Side-chain substitutions in a nanobody directed at a bacterial PTS EIIA domain

The nanobody covers a mixed surface of helix, strand and loop on its target, a bacterial PTS EIIA type-2 domain-containing protein. One helix presents largely nonpolar side chains, and another presents arginines and a methionine. The neighbouring strands and loops add further hydrophobic groups, along with exposed backbone available for hydrogen bonding.

Target sequence: MTRISDYIKLAFIKTDSQSKSKKKIIEEMVKMLEDAKEVSKKKSLEVYKALLRRESMGSTGIGQGVALPHVKISIIKKTRLLFANSASGIEFNSLDGEPVNIVFLLVGPDTSGAEYIKILSTLAQNLNDPYFRRSLAAARKKKEVLDVIRKKEKS

Starting nanobody sequence: EVQLLESGGGEVQPGGSLRLSCAASGFTLSGYRMSWYRQAPGKQREWVSVIMLPVLTSYAESVKGRFTISRDNAKNTLYLQMSSLRAEDTAVYYCTSLDEFVDYRDPGLKYWGQGTLVTVKP

This is the structural model for those sequences.
């Protein structure tokens, strides 16, 4: 029903990120939003701080090499999904103590409800599939990431 | 009033099984990130397992294959099924909740239970 490919586009995909820490990867992904004109330069710091504040309540690095940083904030006008992978791994203070190779970052307006929940739920369901996780981690080009997501949605 | 109330702890022989329950009141747990933590005497509290959204589960390496987290939304209850128990599993087990979908500025976002003691006899 909900297609996560409707919320992600090439501008929201980073392959082979060199970020090594939670703060660096979240900063990099917020910069991607700014570069795509989804948030102004002045307001991007506030989005970054909101994401880190949410992380401090409990890491979204939940294990199996995956992190799902997310926040609702009025600065964001439309729900957006971003992706990054990292072959070398990102220190994300994950619950299992292991580095993260896949990051999905979700931002939406504070008025978003069912849409936001459905995207996060659909992501979680797909990420239970280890083939999906391995395919995302192994992707070297942005288009490959989209193809992996679209293929998963057809199954 | 939001409460998390653990039960099902007790004494068990090595290799035995227990099921811990965490009854939630004051909120509906199906929309929450639910976790189990444990604290052995003289040790720091450590994460055991998480269930996030409907189906995404993860486990600490030390319990993987032996413990299963689940929830029953009709009973508003979180479970931890423990099998092949070992002496190092002796701890007070805590249930926690985190609302994934509330505005990040809400100070009442995260809750803890009081804990239930599991003792695996030597």
């Amino acid at each position: 029903m909900t297609r996560i490919s409707d919320y992600i586009k090439l501008a929201f995909i980073k392959t082979d990120s060199q970020s090594k820490s939670k703060k660096k990867i979240i900063e990099e992904m917020v910069k991607m939003l700014e570069d795509a004109k989804e948030v102004s330069k002045k307001k991007s710091l506030e989005v970054y701080k909101a994401l880190l504040r949410r992380e401090s309540m409990g890491s979204t690095g939940i294990g199996q090499g995956v992190a799902l940083p997310h926040v609702k904030i009025s600065i964001i006008k439309k729900t957006r999904l971003l992706f990054a992978n990292s072959a070398s791994g990102i220190e994300f203070n994950s619950l299992d103590g292991e580095p993260v190779n896949i990051v999905f970052l979700l931002v939406g307006p504070d008025t978003s409800g069912a849409e936001y929940i459905k995207i996060l739920s659909t992501l979680a369901q797909n990420l239970n599939d280890p083939y999906f996780r391995r395919s995302l981690a192994a992707a070297r080009k942005k288009k490959e990431v989209l193809d992996v997501i679209r293929k998963k949605e057809k199954s | 009033e939001v409460q998390l109330l653990e039960s099902g702890g007790g004494e068990v022989q090595p290799g035995g099984s227990l099921r811990l329950s965490c009854a939630a009141s004051g909120f509906t747990l199906s929309g929450y990130r639910m976790s189990w933590y444990r604290q052995a005497p003289g040790k720091q509290r450590e994460w055991v397992s998480v269930i996030m959204l409907p189906v995404l589960t993860s486990y600490a390496e030390s319990v993987k294959g032996r413990f299963t987290i689940s929830r029953d939304n009709a009973k508003n209850t979180l479970y931890l099924q423990m099998s092949s128990l070992r002496a190092e599993d002796t701890a007070v087990y805590y249930c926690t909740s985190l609302d994934e979908f509330v505005d990040y500025r809400d100070p009442g976002l995260k809750y803890w239970g009081q804990g239930t003691l599991v003792t695996v006899k030597p």

All structures and effects on binding described here are computed predictions, not measurements. Residues are numbered sequentially along each chain, without an antibody numbering scheme.

In the starting model, the binder's CDR2 lies between the target loop around I62 and the target helix spanning L120 to N128. CDR3 reaches target R54, M57, H70 to I73, D110 and Y116 to L120. Binder R33 in CDR1 meets target S59, while framework residues W47 and V50 cover target L95. Each round makes one substitution in the incumbent, the best design up to that point.

Round 1. Changing L to I at position 98, in CDR3, is predicted to be tolerated. Both side chains rest against target M57, which suggests that this contact accepts either branching pattern in a nonpolar residue of this size. With no advantage to the change, the starting design remains the incumbent.

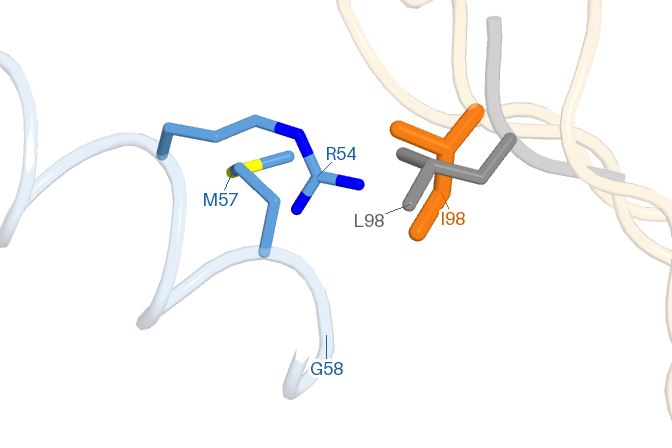
L to I at position 98, with the old side chain in gray, the new one in orange, and target R54, M57 and G58 in blue. Throughout, dashed lines are the polar contacts of just the one model drawn; the description keeps to bonds found in a majority of the models.

Round 2. The substitution of L to N at position 98 is predicted to weaken binding and is not kept. Asparagine exchanges the packing against target M57 for a hydrogen bond to its backbone, and the salt bridge between binder R105 and target D110 disappears. Since isoleucine is accepted here, nonpolar contact probably suits the methionine better than a small amide does.

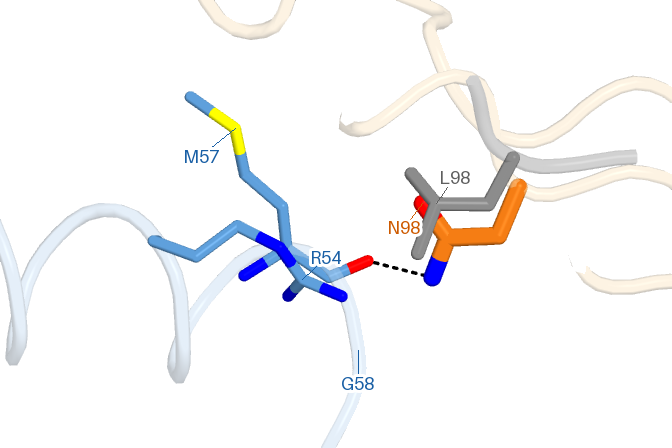
L to N at position 98, beside target R54, M57 and G58.

Round 3. With D to H at position 103, in CDR3, predicted binding is essentially unchanged. The aspartate sits near the like charge of target D110, whereas histidine hydrogen-bonds to D110 and lies against both it and target K72. Binder R105 loses its salt bridge to D110, possibly offsetting the new contacts. The incumbent keeps D103.

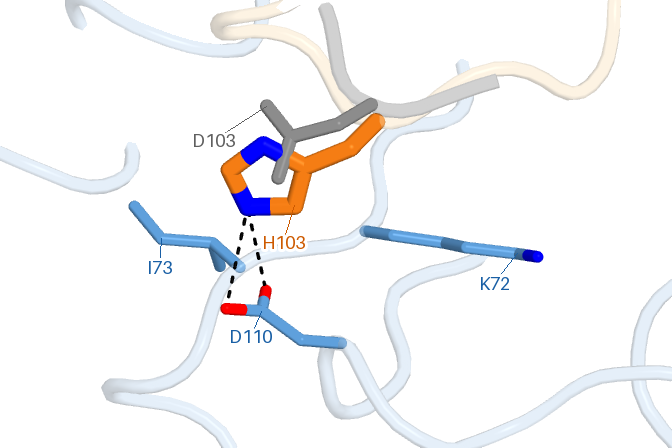
D to H at position 103, with target K72, I73 and D110.

Round 4. Changing M to F at position 52, in CDR2, is predicted to strengthen binding, and this design becomes the incumbent. Phenylalanine retains the methionine's contacts with target I62 and L68 and also reaches target H70 and A124. The larger, more rigid ring plausibly fills this mostly hydrophobic site more completely. The gain comes despite the loss of the backbone hydrogen bond from binder V55 to target N128 and the salt bridge from binder R105 to target D110.

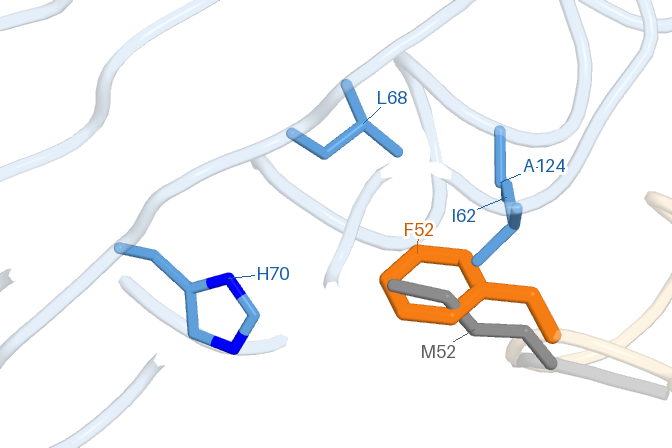
M to F at position 52, among target I62, L68, H70 and A124.

Round 5. The substitution of G to E at position 108, in CDR3, is neutral in silico. Neither residue makes a persistent contact with the target, so the added bulk and charge presumably have little to act on. The incumbent stands.

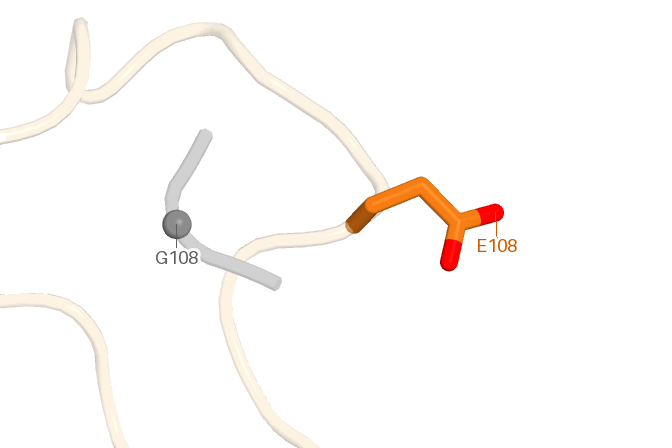
G to E at position 108, with the old binder superimposed on the new pose and no target residue near enough to draw.

Round 6. Changing R to S at position 33, in CDR1, is predicted to be severely damaging and is discarded. Arginine hydrogen-bonds to the backbone of target S59, although it lies near the positive charge of target R54. The serine variant cannot be placed reliably on the target, so its contacts cannot be interpreted. Serine may simply be too short to take over the arginine's role.

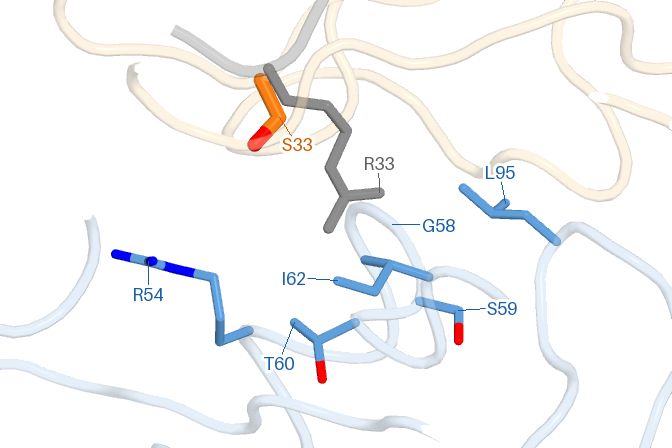
R to S at position 33, with target R54, G58, S59, T60, I62 and L95.

Round 7. After a change of R to K at position 105, in CDR3, the modelled interface is about as good as before. R105 has no consistent target partner in the incumbent, and lysine only grazes target R53. A new backbone hydrogen bond between binder Y104 and target R53 brings no evident benefit, and R105 is retained.

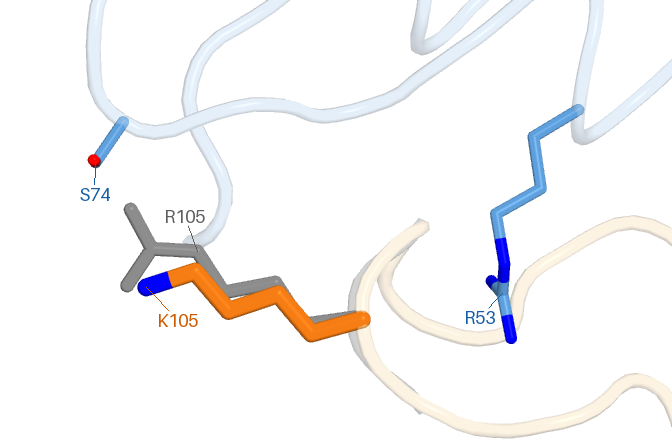
R to K at position 105, near target R53 and S74.

Round 8. The variant with L to V at position 56, in CDR2, underperforms the incumbent in silico and is dropped. Leucine spans target I62, A124, L127 and N128, while valine reaches only I62 and A124. Binder P54 and Y104 also lose contact with target S121 and V71, respectively, and binder T57 loses its backbone hydrogen bond to target Q64. Leucine's extra length appears to help seat the loop.

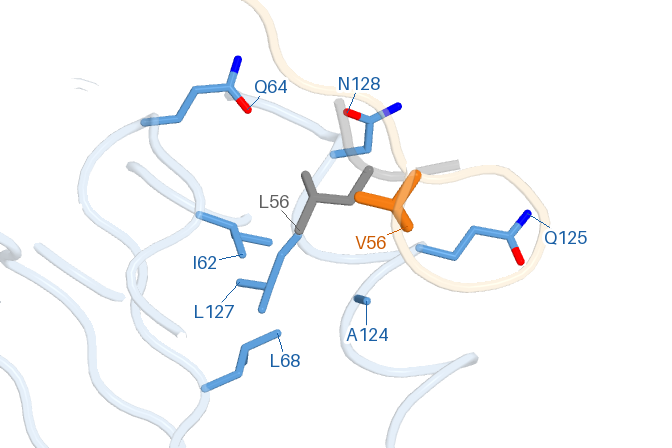
L to V at position 56, with target residues including I62, A124, L127 and N128.

Round 9. Changing R to K at position 33 produces a large predicted loss, so R33 stays. Lysine preserves the positive charge near target R54 and the hydrogen bond to the backbone of target S59, and binder L98 gains contact with R54. These contacts do not explain the loss. One possibility is that the site depends on the flat shape and broader hydrogen-bonding capacity of arginine's guanidinium group.

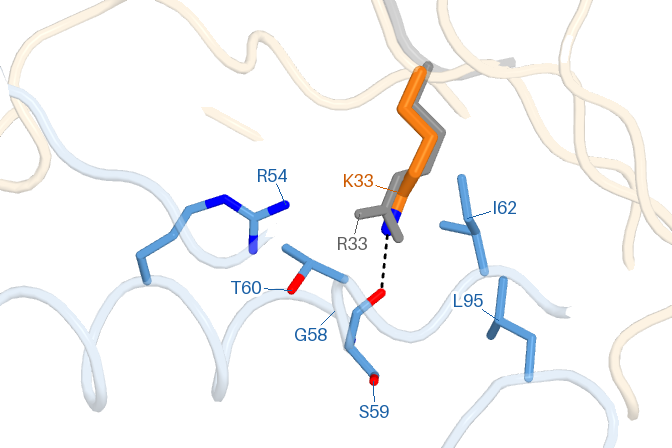
R to K at position 33, with target residues including R54, S59 and I62.

Round 10. With T to Q at position 57, in CDR2, the modelled interface deteriorates, and the incumbent is unchanged. The backbone hydrogen bond to target Q64 persists and binder R105 regains its salt bridge with target D110, so the contacts offer no clear cause. The beta-branched threonine may help hold the local backbone in shape.

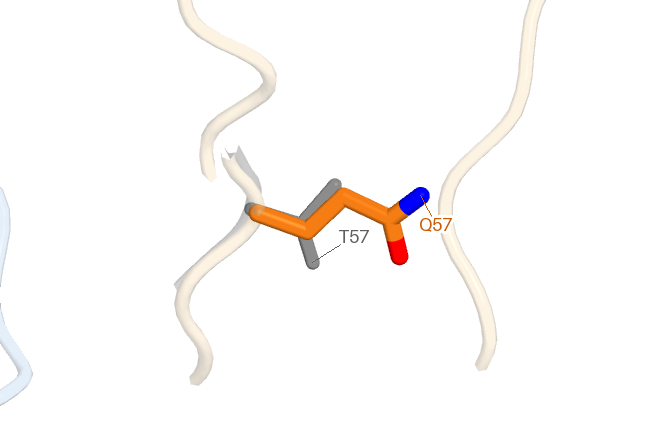
T to Q at position 57, with no target residue close enough to be shown.

Round 11. The substitution of Y to W at position 104, in CDR3, is predicted to be tolerated. Both rings lie against target A50 and V71, with tryptophan trading target I73 for target R53. The patch seems to accommodate either aromatic residue without rewarding the larger one, and tyrosine is kept.

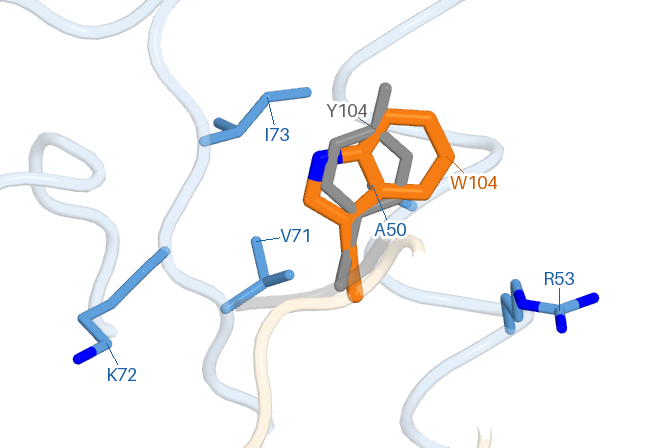
Y to W at position 104, with target A50, R53, V71, K72 and I73.

Round 12. Changing L to N at position 56 is predicted to be damaging and is not adopted. Asparagine still touches target A124 and hydrogen-bonds to its backbone and to target N128, but gives up target I62 and L127. The backbone bond from binder T57 to target Q64 is lost, while binder R105 again pairs with target D110. Together with the valine result, this suggests that the position needs both reach and hydrophobicity.

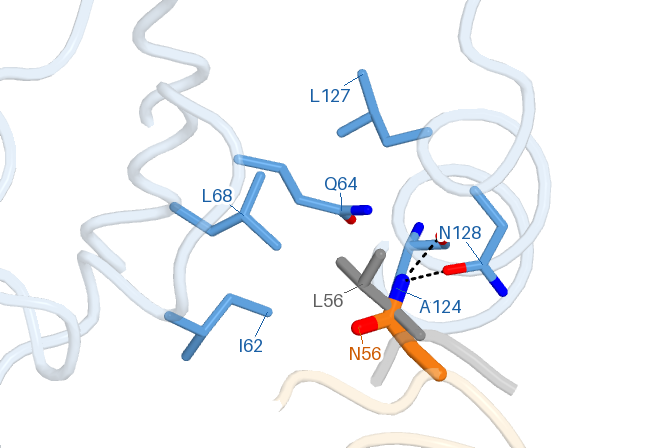
L to N at position 56, among target I62, Q64, L68, A124, L127 and N128.

Round 13. The variant with R to L at position 33 underperforms by a wide margin in silico and is set aside. Leucine leans on target I62 and cannot supply the hydrogen bond to target S59. Binder D99 now engages target R54 and H70, while binder E100 and F101 lose their hydrogen bonds to target H70 and K72, respectively. Binder L53 also parts from target L120. Removing the like-charge pairing thus appears insufficient to pay for the loss of arginine.

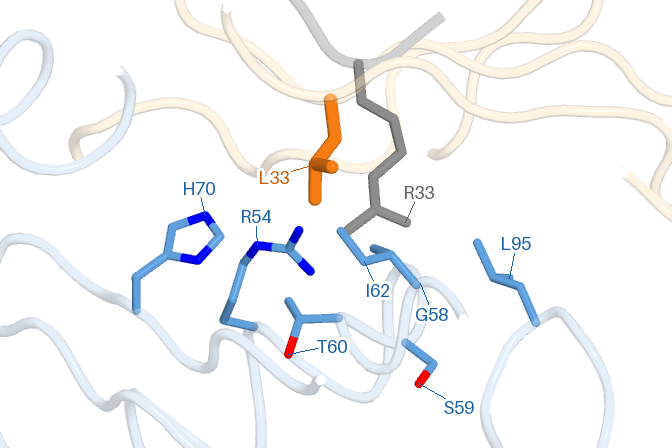
R to L at position 33, with target residues including R54, S59, I62 and H70.

Round 14. Changing R to Q at position 33 is predicted to weaken binding, though less severely than serine, lysine or leucine. Glutamine loses the bond to the backbone of target S59 but hydrogen-bonds to target R54. Replacing a repulsion with a polar contact may provide partial compensation. Arginine remains in the incumbent.

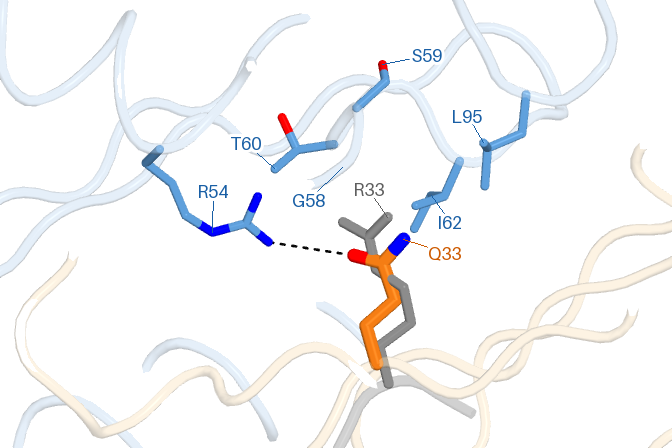
R to Q at position 33, near target R54, G58, S59, T60, I62 and L95.

Round 15. The substitution of D to K at position 103 gives neither a predicted gain nor a loss and is not carried forward. Lysine removes the like-charge pairing with target D110 but only brushes that residue and target K72. Binder F101 loses its backbone hydrogen bond to K72, and binder Y104 loses contact with target V71. As aspartate, histidine and lysine perform alike, charge here seems to matter little.

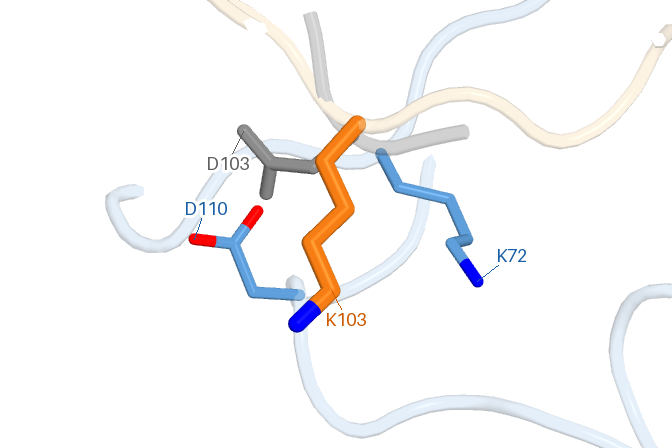
D to K at position 103, beside target K72 and D110.

Round 16. Changing P to R at position 107, in CDR3, leaves predicted binding about the same. Proline has no lasting contact with the target, and arginine makes only a glancing one with target R53. The backbone hydrogen bond between binder Y104 and R53 appears as it does in round 7, again without evident benefit. The incumbent keeps P107.

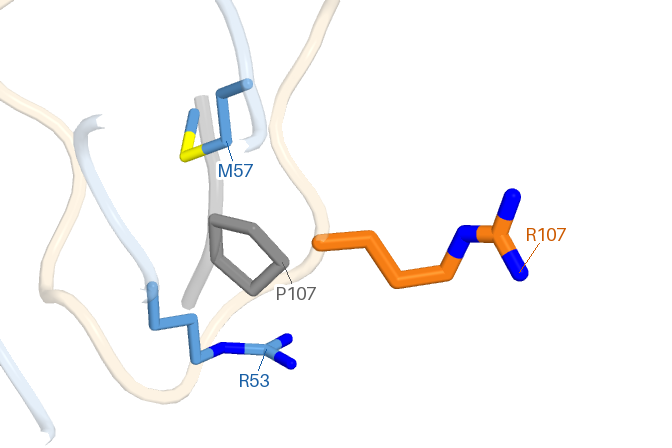
P to R at position 107, with target R53 and M57.

Round 17. The variant with D to S at position 106, in CDR3, outperforms the incumbent in silico and replaces it, carrying S106 forward with F52. Neither aspartate nor serine contacts the target consistently, and binder F101 loses its backbone hydrogen bond to target K72, so the contacts do not account for the gain. An indirect effect on the loop's shape or charge is possible.

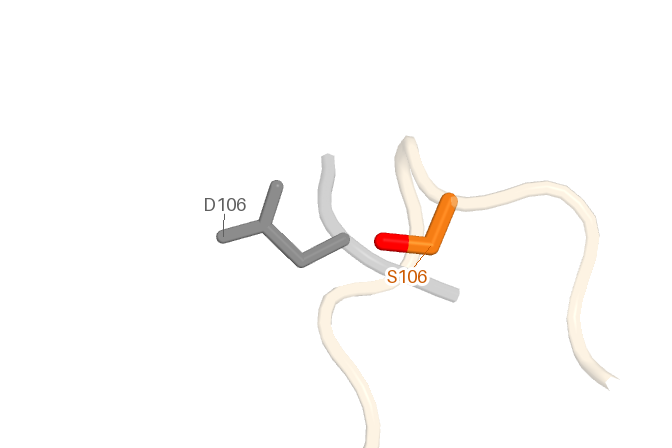
D to S at position 106, with no target residue within drawing range.

Round 18. Changing L to Q at position 53, in CDR2, results in a predicted loss, and the incumbent stands. Leucine lies along the target helix against L120, S121 and A124. Glutamine replaces this packing with a hydrogen bond to S121, while binder V55 gains contact with target N128. The polar bond seems a poor exchange for nonpolar coverage of the helix.

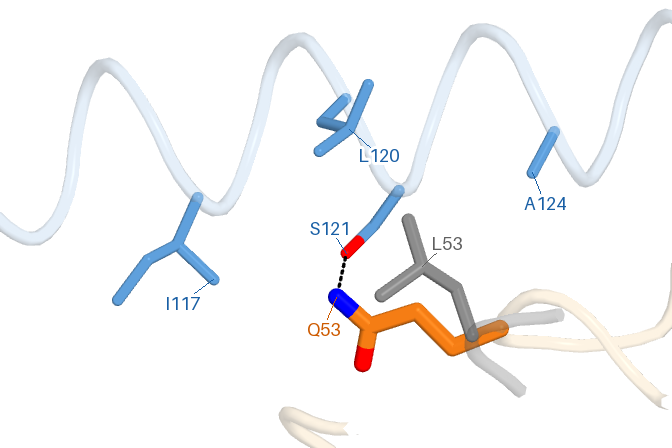
L to Q at position 53, with target I117, L120, S121 and A124.

The best design overall combines M to F at position 52 with D to S at position 106. It outperforms the starting nanobody by a large margin in silico, although confidence in its predicted interface is only moderate.

Final nanobody sequence: EVQLLESGGGEVQPGGSLRLSCAASGFTLSGYRMSWYRQAPGKQREWVSVIFLPVLTSYAESVKGRFTISRDNAKNTLYLQMSSLRAEDTAVYYCTSLDEFVDYRSPGLKYWGQGTLVTVKP

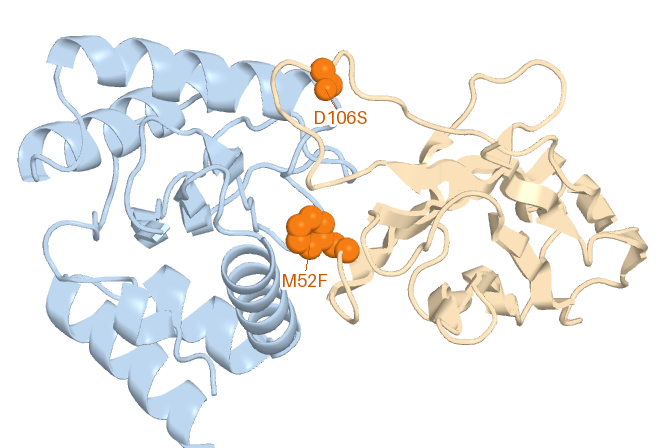
The whole final complex, with the target in pale blue, the binder in pale orange, and the side chains that differ from the start as orange spheres.

Against this target, the predictions favor a well-filled hydrophobic contact centred on CDR2. Phenylalanine is preferred to methionine at binder position 52, where it meets target I62, L68, L120 and A124 in the final model. Leucines at positions 53 and 56 cover the adjoining target helix, and threonine is preferred to glutamine at 57. Binder position 98 accepts leucine or isoleucine against target M57. The strongest preference is for arginine at binder position 33, bonded to the backbone of target S59 despite the nearby target R54.

An aromatic residue at binder position 104 suits the patch around target A50 and V71. The modelled interface also includes binder E100 against target R54 and H70, binder F101 against target Y116, I117 and L120, and binder W47 and V50 over target L95, although no substitution tests these. The changes tried at binder positions 103, 105, 107 and 108 make little difference, while serine is favored over aspartate at 106 without a direct contact.

The predictions argue against replacing binder R33, even with lysine, against shortening L56, and against exchanging the nonpolar side chains at 53, 56 or 98 for amides, even when these form new hydrogen bonds.